Biochemist: How does an antibody grip a surface where small, nonpolar alanines and prolines lie among charged side chains that are costly to take out of water? That is the problem at this site on a decarboxylase family protein from Oleiagrimonas sp.

The target is: MVALPGGCGTLEELFEAITLKRLGLYFKPIVLLDTDGLFAPLTAYLDRLIDARFMNPEHAAMWQRVATPENVLPAIRATPDWRGDARARAVPR

The starting antibody Fv is: VH: DVKLQESGGGSVKLGGSLKLSCVVSGFTFSFFSMSWVRQTPEKRLELVAVIWGNGSLTYYPDNVKGRFTISRDNAENTLYLQMSSLKSEDTALYYCARGYSNFSPLAYWGQGTSVTVSS VL: DIQLTQSPASLAVSLGQRATISCRASQSKGRYFQFYIHWYQHKPGQPPKLLIKYADQLHSGVPARFSGSGSGTDFTLNIHPVEEEDTATYYCQHDYDLPLTFGGGTKLEIK

In silico complex, binder last:
């Protein structure tokens, strides 16, 4: 999945992919292409969820944010294989 | 707890080589990008290299590109920096660092290992 | 490359007063460039410590007397009230793209 900046429909699709990936039901890379920085507040918020223990730091490996289109393919290739103990990783620590 | 411990620093002659290591624990190493950052004698902080979690992608600033190689052994939880063709401007305290959730901001740092390049 | 210029290079502040440290970027990238600006505290003999993420978000465990602000090309770190333990060098940093670059640092002393 490559997400571009958009409204609530785009965010719903993004969070659905993140949630399914956390639960071990989705395994494809999730890339946020953020040429204008619109996703930066969102990723800052996701870091706050990690601070509050709603998510583990390893969960941030489910997605990648890139600023330029030429970095999309490298980010896809750098995404770790999520399929292993995904359900065990879903539990907040 | 996240722990990062550098080693391998020392004194080396101009044009010489040195390999730094950083042993990590407290997190799933293969999921995180790692960086080497150095502090010069003038107290400037400079990125030296970045390596992504599976090792498939690396980045080097122009001033070290071709001379330094970052690598990782995910089975041994160890990050490396191979330095060669060393110059006097490479004299610095070398830190290994991990980002908070991405490769930056840099939330976790080791204590650093000192490299001195002398004529 | 984006260059960050910090001012002042050094600053002496009385206990309990306000310290203000500026960071100017050579250019601004995108609408929300402030979300790529971070601040670090560095005391000798210790590793750097992350203080502020995304221009104004306090990192976990950092005291509330630290705050950040800014947008466009101009960013500020404030410390109020200043305490003796705040003697350190402070760095701003951007991560919009690679290479990550740091400001030149601002040394804070308690007078």
């Amino acid at each position: 999945m490559v997400a571009l900046p958009g409204g609530c429909g785009t965010l719903e699709e993004l969070f659905e992919a993140i949630t399914l990936k956390r639960l071990g039901l989705y395994f494809k890379p999730i890339v946020l292409l953020d040429t204008d920085g619109l996703f930066a507040p969102l990723t800052a918020y996701l870091d706050r969820l990690i601070d509050a223990r709603f998510m583990n730091p390893e969960h941030a490996a489910m997605w990648q944010r890139v600023a330029t289109p030429e970095n999309v393919l490298p980010a896809i290739r750098a995404t770790p294989d999520w399929r292993g103990d995904a359900r065990a990783r879903a539990v907040p620590r | 707890d996240v722990k990062l411990q550098e080693s391998g620093g020392g004194s080396v002659k101009l044009g010489g080589s040195l390999k730094l290591s950083c042993v990590v624990s407290g997190f799933t190493f293969s999921f995180f990008s790692m960086s080497w950052v150095r502090q010069t004698p003038e107290k400037r902080l400079e990125l030296v290299a970045v390596i992504w979690g599976n090792g498939s992608l690396t980045y080097y600033p122009d001033n070290v590109k071709g001379r330094f190689t970052i690598s990782r052994d995910n089975a041994e939880n160890t990050l490396y920096l191979q330095m060669s063709s060393l110059k006097s401007e490479d004299t610095a305290l070398y830190y290994c660092a991990r980002g908070y959730s991405n490769f930056s901001p840099l939330a976790y740092w080791g204590q650093g290992t000192s490299v001195t390049v002398s004529s | 490359d984006i260059q960050l210029t910090q001012s002042p290079a050094s600053l002496a502040v009385s206990l309990g007063q306000r310290a203000t440290i500026s960071c100017r970027a050579s250019q601004s990238k995108g609408r929300y460039f402030q979300f790529y600006i971070h601040w670090y505290q560095h005391k000798p003999g210790q590793p750097p410590k992350l203080l502020i993420k995304y221009a104004d978000q306090l990192h976990s465990g950092v005291p509330a007397r630290f705050s950040g602000s800014g947008s466009g090309t101009d960013f500020t770190l404030n410390i109020h009230p200043v305490e003796e333990e705040d003697t350190a060098t402070y760095y701003c940093q951007h991560d919009y793209d690679l290479p990550l670059t740091f400001g030149g640092g601002t040394k804070l002393e308690i007078k």

Structural biologist: Every structure and change in binding here is computed, not measured. H: and L: mark the antibody's heavy and light chains, and unprefixed residues belong to the target. Numbering runs sequentially along each chain rather than following an antibody scheme.

Biochemist: What comes of L:Y36W in CDR-L1 with L:Q57F in CDR-L2?

Structural biologist: Predicted binding is stronger, and both swaps are kept. L:Tyr36 touches Gly37 and hydrogen-bonds to Arg65, whereas tryptophan spreads over Asp34, Arg65, Val66 and Ala67. L:Phe57 retains glutamine's contact with Arg48 and adds Ala44. Broader nonpolar coverage may help, but neither swap can take the credit yet.

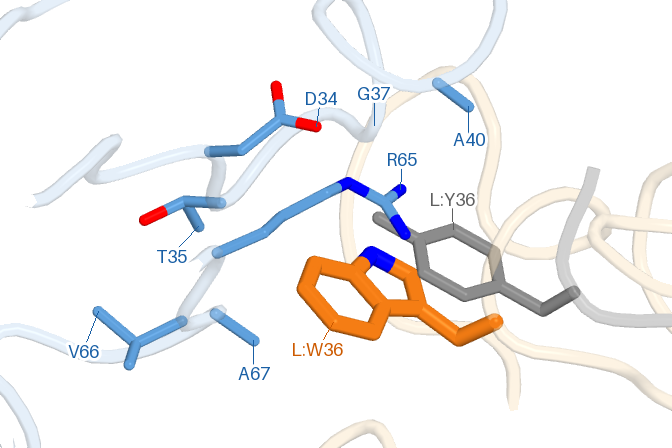
L:Y36W near Asp34, Arg65 and Ala67, with the old side chain gray, the new one orange and target residues blue. In every panel, a dashed line is a polar contact in that particular model; a bond that most other predictions lack is treated as absent in the text.

Biochemist: And H:Y100K in CDR-H3 with L:Y32E in CDR-L1?

Structural biologist: This design scores about level with the best design so far, which stands. Lysine preserves the contact with Asp47 and forms a salt bridge to Asp51. Glutamate keeps L:Tyr32's backbone hydrogen bond to Asp36 but loses its packing against Asp36, Gly37 and Leu38. A gain may be offsetting a loss.

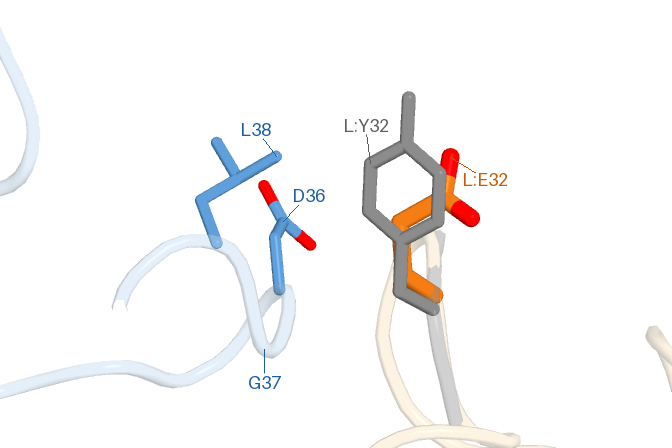
L:Y32E beside Asp36, Gly37 and Leu38.

Biochemist: What about L:Y32D with L:Y96G in CDR-L3?

Structural biologist: It is a poorer predicted binder. Aspartate gives up tyrosine's hold on the Asp36 loop and only grazes Pro41, while glycine loses L:Tyr96's contacts with Ala67 and Thr68. Removing both rings probably sacrifices too much packing.

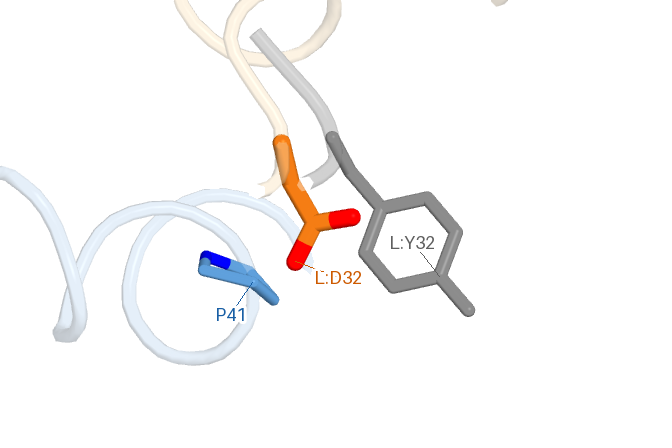
L:Y32D near Pro41, with the old binder laid onto the new pose.

Biochemist: How does H:F31N in CDR-H1 fare with L:Y32K?

Structural biologist: Predicted binding is far weaker. H:Phe31 normally sits among Ala61, Pro80, Trp82 and Arg89, a patch that seems ill suited to a small polar amide. But the variant cannot be placed reliably, so its contacts are unknown and either swap could be responsible.

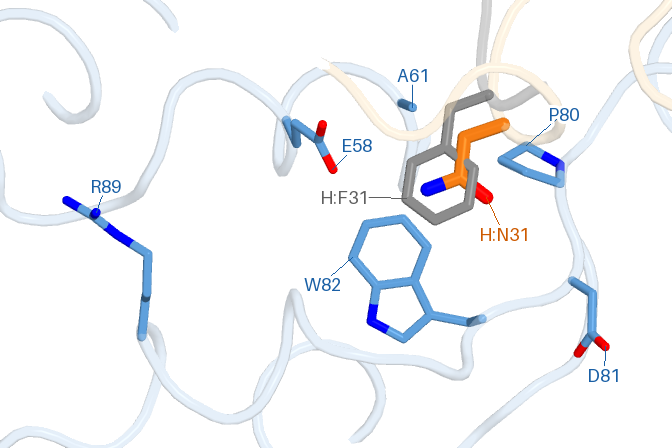
H:F31N with Ala61, Pro80, Trp82 and Arg89.

Biochemist: And H:Y100L with L:Y96N?

Structural biologist: That scores below the best design so far. It removes the rings that meet Asp47 on the heavy side and Ala67 and Thr68 on the light side. The modelled arrangement is again too uncertain to say what replaces those contacts.

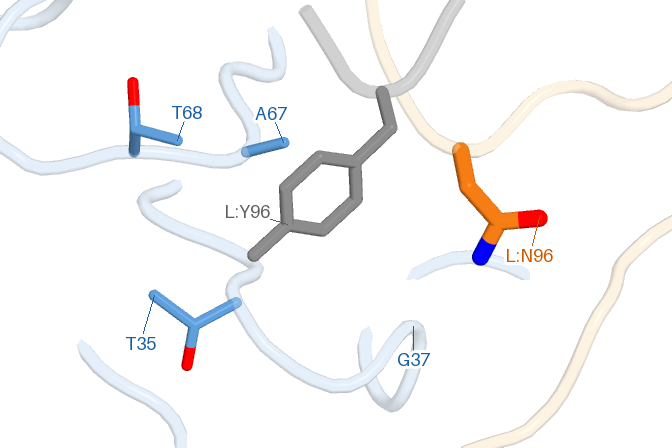
L:Y96N with Gly37, Ala67 and Thr68.

Biochemist: What happens with H:F31L and L:Y96F?

Structural biologist: They give a better predicted binder, and both carry forward. Leucine keeps Pro80, Trp82 and Arg89, trading Ala61 for Glu58, so this patch apparently needs no aromatic ring. L:Phe96 keeps Ala67, leaves Thr68 for Asp36 and Gly37, and hydrogen-bonds through its backbone to Arg65. In CDR-H2, H:Trp52 gains a hydrogen bond to Gln64, and H:Asn54 one to the Ala78 backbone. The pair may let the whole interface settle more closely.

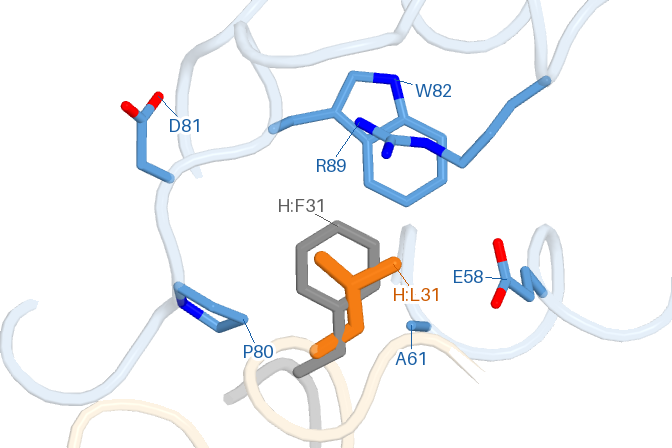
H:F31L among Glu58, Pro80, Trp82 and Arg89.

Biochemist: What of the CDR-L1 neighbours L:R31D and L:Y32S?

Structural biologist: Predicted binding weakens. L:Arg31 holds Asp36 through a salt bridge and backbone hydrogen bonds; aspartate makes no lasting contact, plausibly because like charges repel. Serine touches Asp36 and bonds to the Thr35 backbone, but loses tyrosine's packing against Gly37 and Leu38.

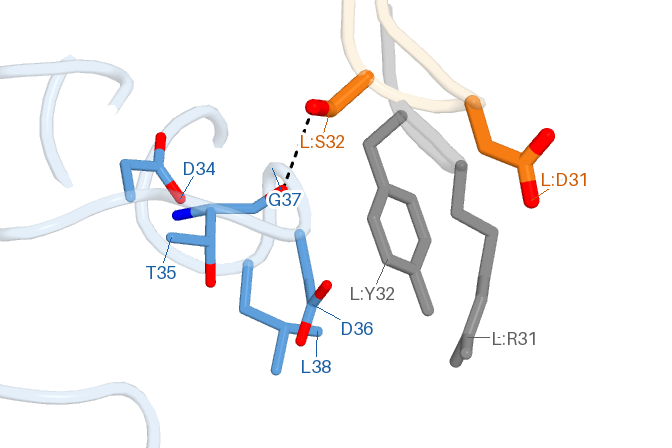
L:Y32S and L:R31D beside Thr35, Asp36, Gly37 and Leu38.

Biochemist: And L:Y32L alone?

Structural biologist: It scores below the best design so far. Leucine retains the backbone bond to Asp36 and the contacts with Gly37 and Leu38, but no longer lies against Asp36. Hydrogen bonds elsewhere also rearrange. Tyrosine's flat ring may fit this loop better than a branched chain, although the earlier glutamate design shows that its loss can be tolerated in combination.

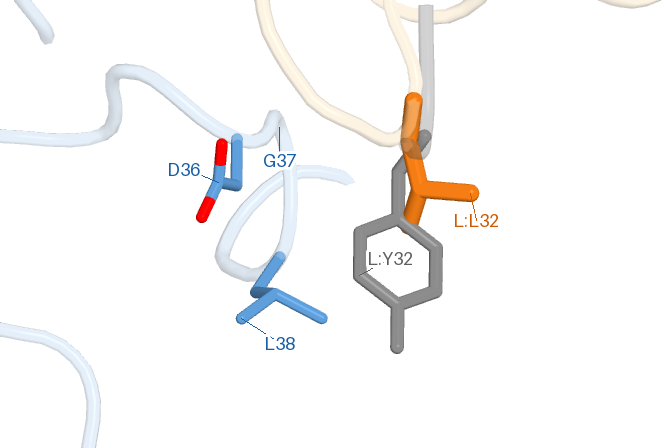
L:Y32L next to Asp36, Gly37 and Leu38.

Biochemist: What does H:S101Y do in CDR-H3?

Structural biologist: Predicted binding is essentially unchanged, so serine stays. It scarcely reaches the target, whereas tyrosine meets Thr43, Asp47, Ala60 and Trp63 and bonds to the backbones of Thr43 and Asp47. However, L:Tyr54 loses its hydrogen bond to Asp47, so the newcomer may compete with an existing partner.

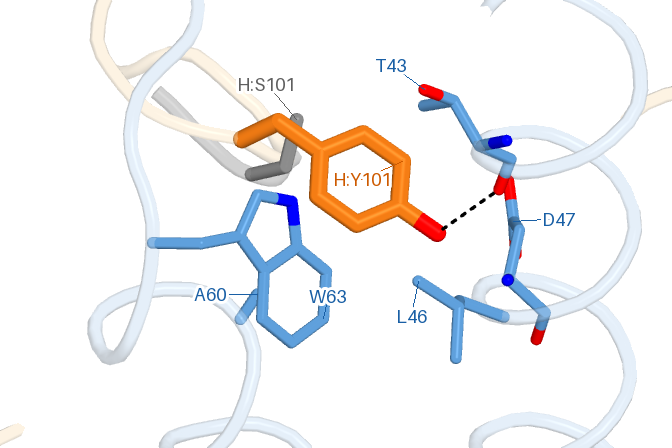
H:S101Y among Thr43, Asp47, Ala60 and Trp63.

Biochemist: And L:W36Y, restoring the starting residue?

Structural biologist: The reversal is a poorer predicted binder. By now tryptophan bonds to the Gly37 backbone and covers Gly37, Phe39, Ala40 and Arg65. Tyrosine bonds to Asp34 instead and misses Phe39 and Ala40. This isolates a benefit of tryptophan, probably from its wider ring and its NH donor.

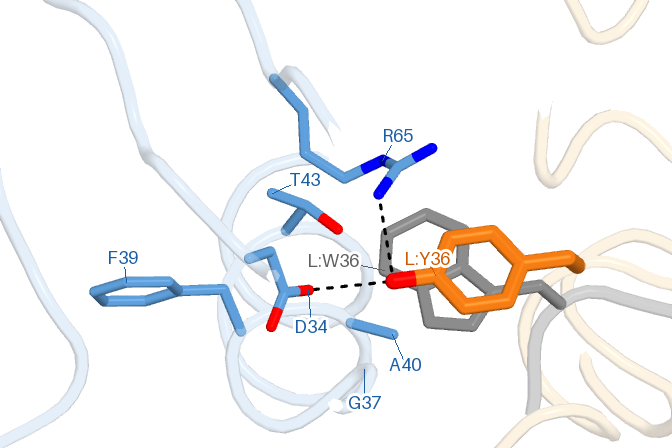
L:W36Y near Asp34, Gly37, Phe39, Ala40 and Arg65.

Biochemist: How about H:S56Y in CDR-H2?

Structural biologist: It scores about the same and is not adopted. Serine only brushes Arg77 and Ala78, while tyrosine rests against Arg77 and hydrogen-bonds to it. Bonds from H:Asn54 to Ala78 and from the H:Thr28 backbone to Glu58 disappear, perhaps cancelling the gain.

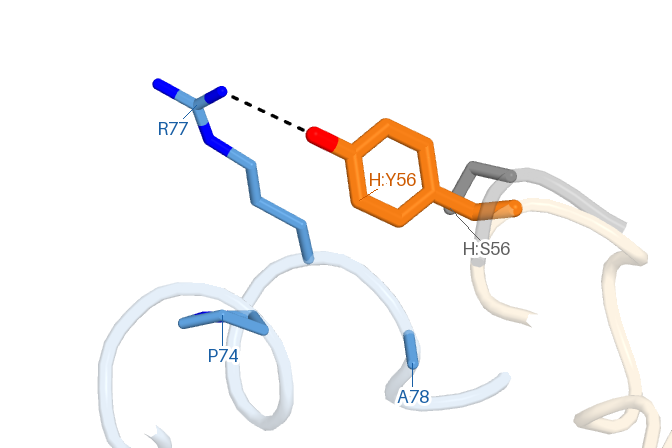
H:S56Y beside Pro74, Arg77 and Ala78.

Biochemist: What follows from H:N102D in CDR-H3 with L:F96P?

Structural biologist: The design scores far below the best design so far. Asparagine and aspartate both make only glancing contact. Proline, though, loses L:Phe96's packing against Asp36, Gly37 and Ala67, along with the backbone bond to Arg65. Its rigid ring and missing NH make it the likelier cause, but the swaps are not separated.

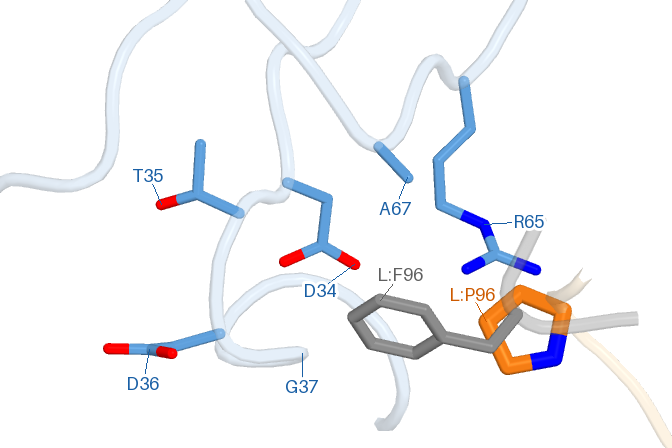
L:F96P with Asp36, Gly37, Arg65 and Ala67.

Biochemist: And H:G53V in CDR-H2?

Structural biologist: Predicted binding is weaker. Glycine just skims Ala78, and valine adds contact with Pro80, yet neighbouring H:Trp52 loses its bond to Gln64 and CDR-H1 contacts shift. A branched side chain may crowd the loop or restrict its backbone.

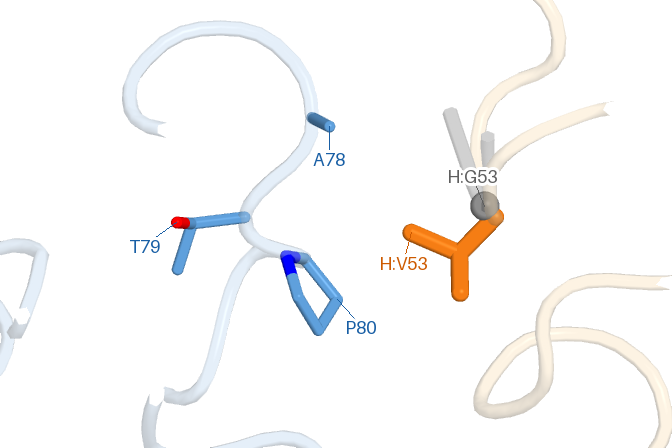
H:G53V near Ala78, Thr79 and Pro80.

Biochemist: What about L:R31L together with L:W36Y?

Structural biologist: That is a poorer predicted binder. Leucine keeps a backbone bond to Asp36 but cannot form arginine's salt bridge, and tyrosine again misses Phe39 and Ala40. Since L:W36Y is unfavorable alone, leucine's own cost is unclear.

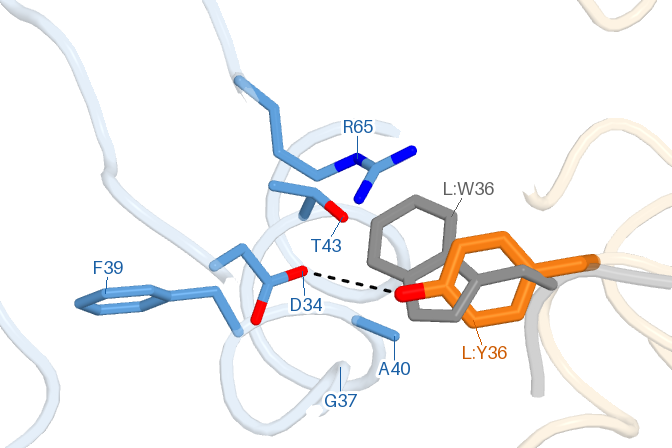
L:W36Y beside Gly37, Phe39, Ala40 and Arg65.

Biochemist: How does L:F35G in CDR-L1 fare?

Structural biologist: It scores above the best design so far and takes its place. Phenylalanine leans on Ala40, glycine hardly reaches it, and nothing is gained elsewhere. The contacts do not explain this result.

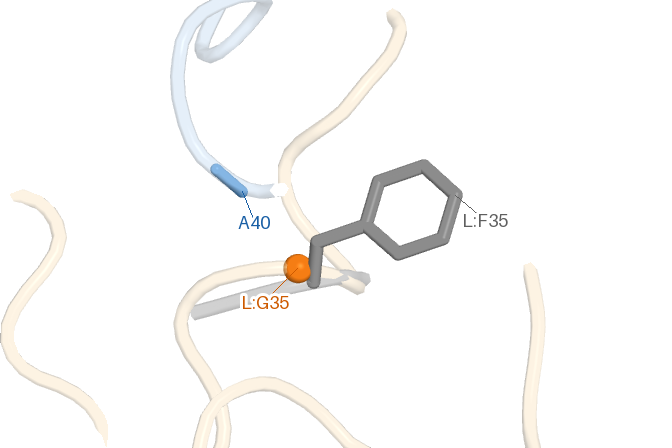
L:F35G next to Ala40.

Biochemist: And H:Y100V with H:S101R?

Structural biologist: Predicted binding holds about steady, and neither is kept. H:Tyr100 touches Asp47 and Ile50 and hydrogen-bonds to Asp51 and the Asp47 backbone; valine loses nearly all of that. Arginine keeps serine's contact with Ala60, adds Thr43 and Trp63, and forms a salt bridge with Asp47. It may compensate by engaging the same acidic helix.

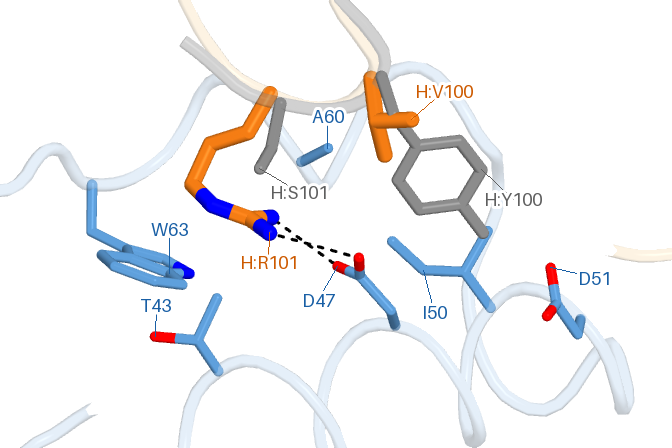
H:S101R and H:Y100V among Thr43, Asp47, Asp51 and Trp63.

Biochemist: What comes of L:G30L in CDR-L1 with L:F57H?

Structural biologist: Weaker predicted binding. Leucine loses glycine's faint contact with Asp36, and adjacent L:Arg31 loses packing and a backbone bond there. Histidine, smaller and more polar than phenylalanine, keeps Arg48 but not Asp47. Either change could matter.

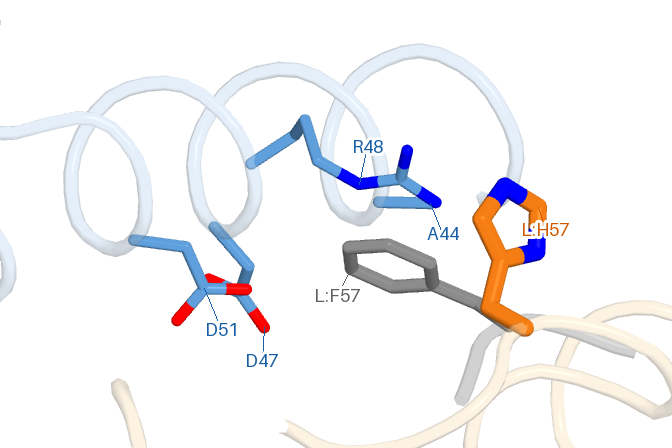
L:F57H near Ala44, Asp47 and Arg48.

Biochemist: And H:P105G in CDR-H3 with L:F57W?

Structural biologist: This is a better predicted binder, and both swaps stay. Where phenylalanine meets Asp47 and Arg48, tryptophan lies along Ala44, Tyr45 and Arg48, and its larger face may suit that helix. Neither H:Pro105 nor H:Gly105 has a stable target contact, but altered loop flexibility could contribute.

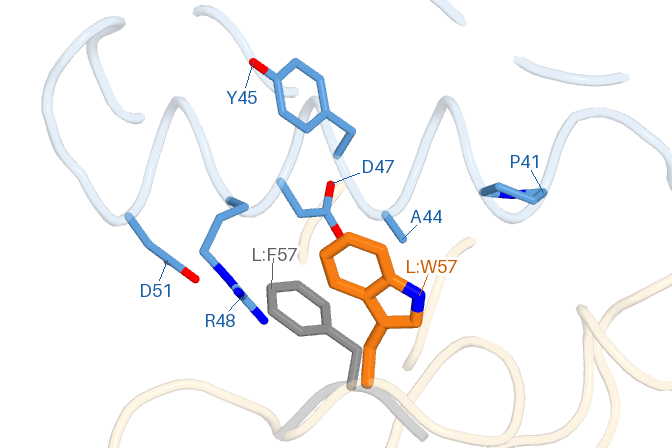
L:F57W against Ala44, Tyr45 and Arg48.

Biochemist: Which design is best overall?

Structural biologist: That one, with far stronger predicted binding than the start. It carries H:F31L, H:P105G, L:F35G, L:Y36W, L:Q57W and L:Y96F.

Its sequence is: VH: DVKLQESGGGSVKLGGSLKLSCVVSGFTFSLFSMSWVRQTPEKRLELVAVIWGNGSLTYYPDNVKGRFTISRDNAENTLYLQMSSLKSEDTALYYCARGYSNFSGLAYWGQGTSVTVSS VL: DIQLTQSPASLAVSLGQRATISCRASQSKGRYFQGWIHWYQHKPGQPPKLLIKYADWLHSGVPARFSGSGSGTDFTLNIHPVEEEDTATYYCQHDFDLPLTFGGGTKLEIK

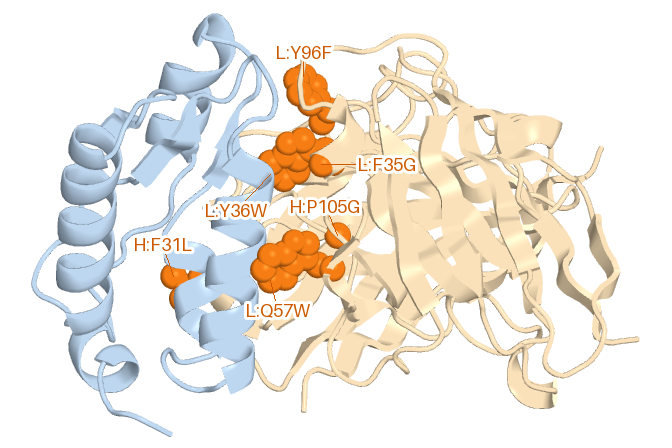
The whole final complex, with the target pale blue, the binder pale orange and side chains that differ from the start as orange spheres.

Biochemist: So what does this target want from a binder?

Structural biologist: Around the Asp36 loop, the predictions favor the aromatic faces of L:Tyr32, L:Trp36 and L:Phe96, with positively charged L:Arg31 pairing with Asp36. Single swaps support L:Tyr32 and L:Trp36; evidence for the others comes from pairs.

Along the Asp47 helix, they favor a broad ring such as L:Trp57, with polar partners for the acids from L:Lys53, L:Tyr54 and H:Tyr100, though CDR-H3 tolerates alternatives there. Near Pro80 and Trp82, they favor a nonpolar side chain such as H:Leu31, while H:Trp52, H:Asn54 and H:Leu57 supply packing and hydrogen bonds around Ala78.

They also favor leaving H:Gly53 and L:Gly35 small. Designs that put an acid in place of L:Arg31, or glycine, asparagine or proline in place of the CDR-L3 ring, are poorer predicted binders. Added contact alone is not enough, since a larger side chain can come with the loss of hydrogen bonds nearby.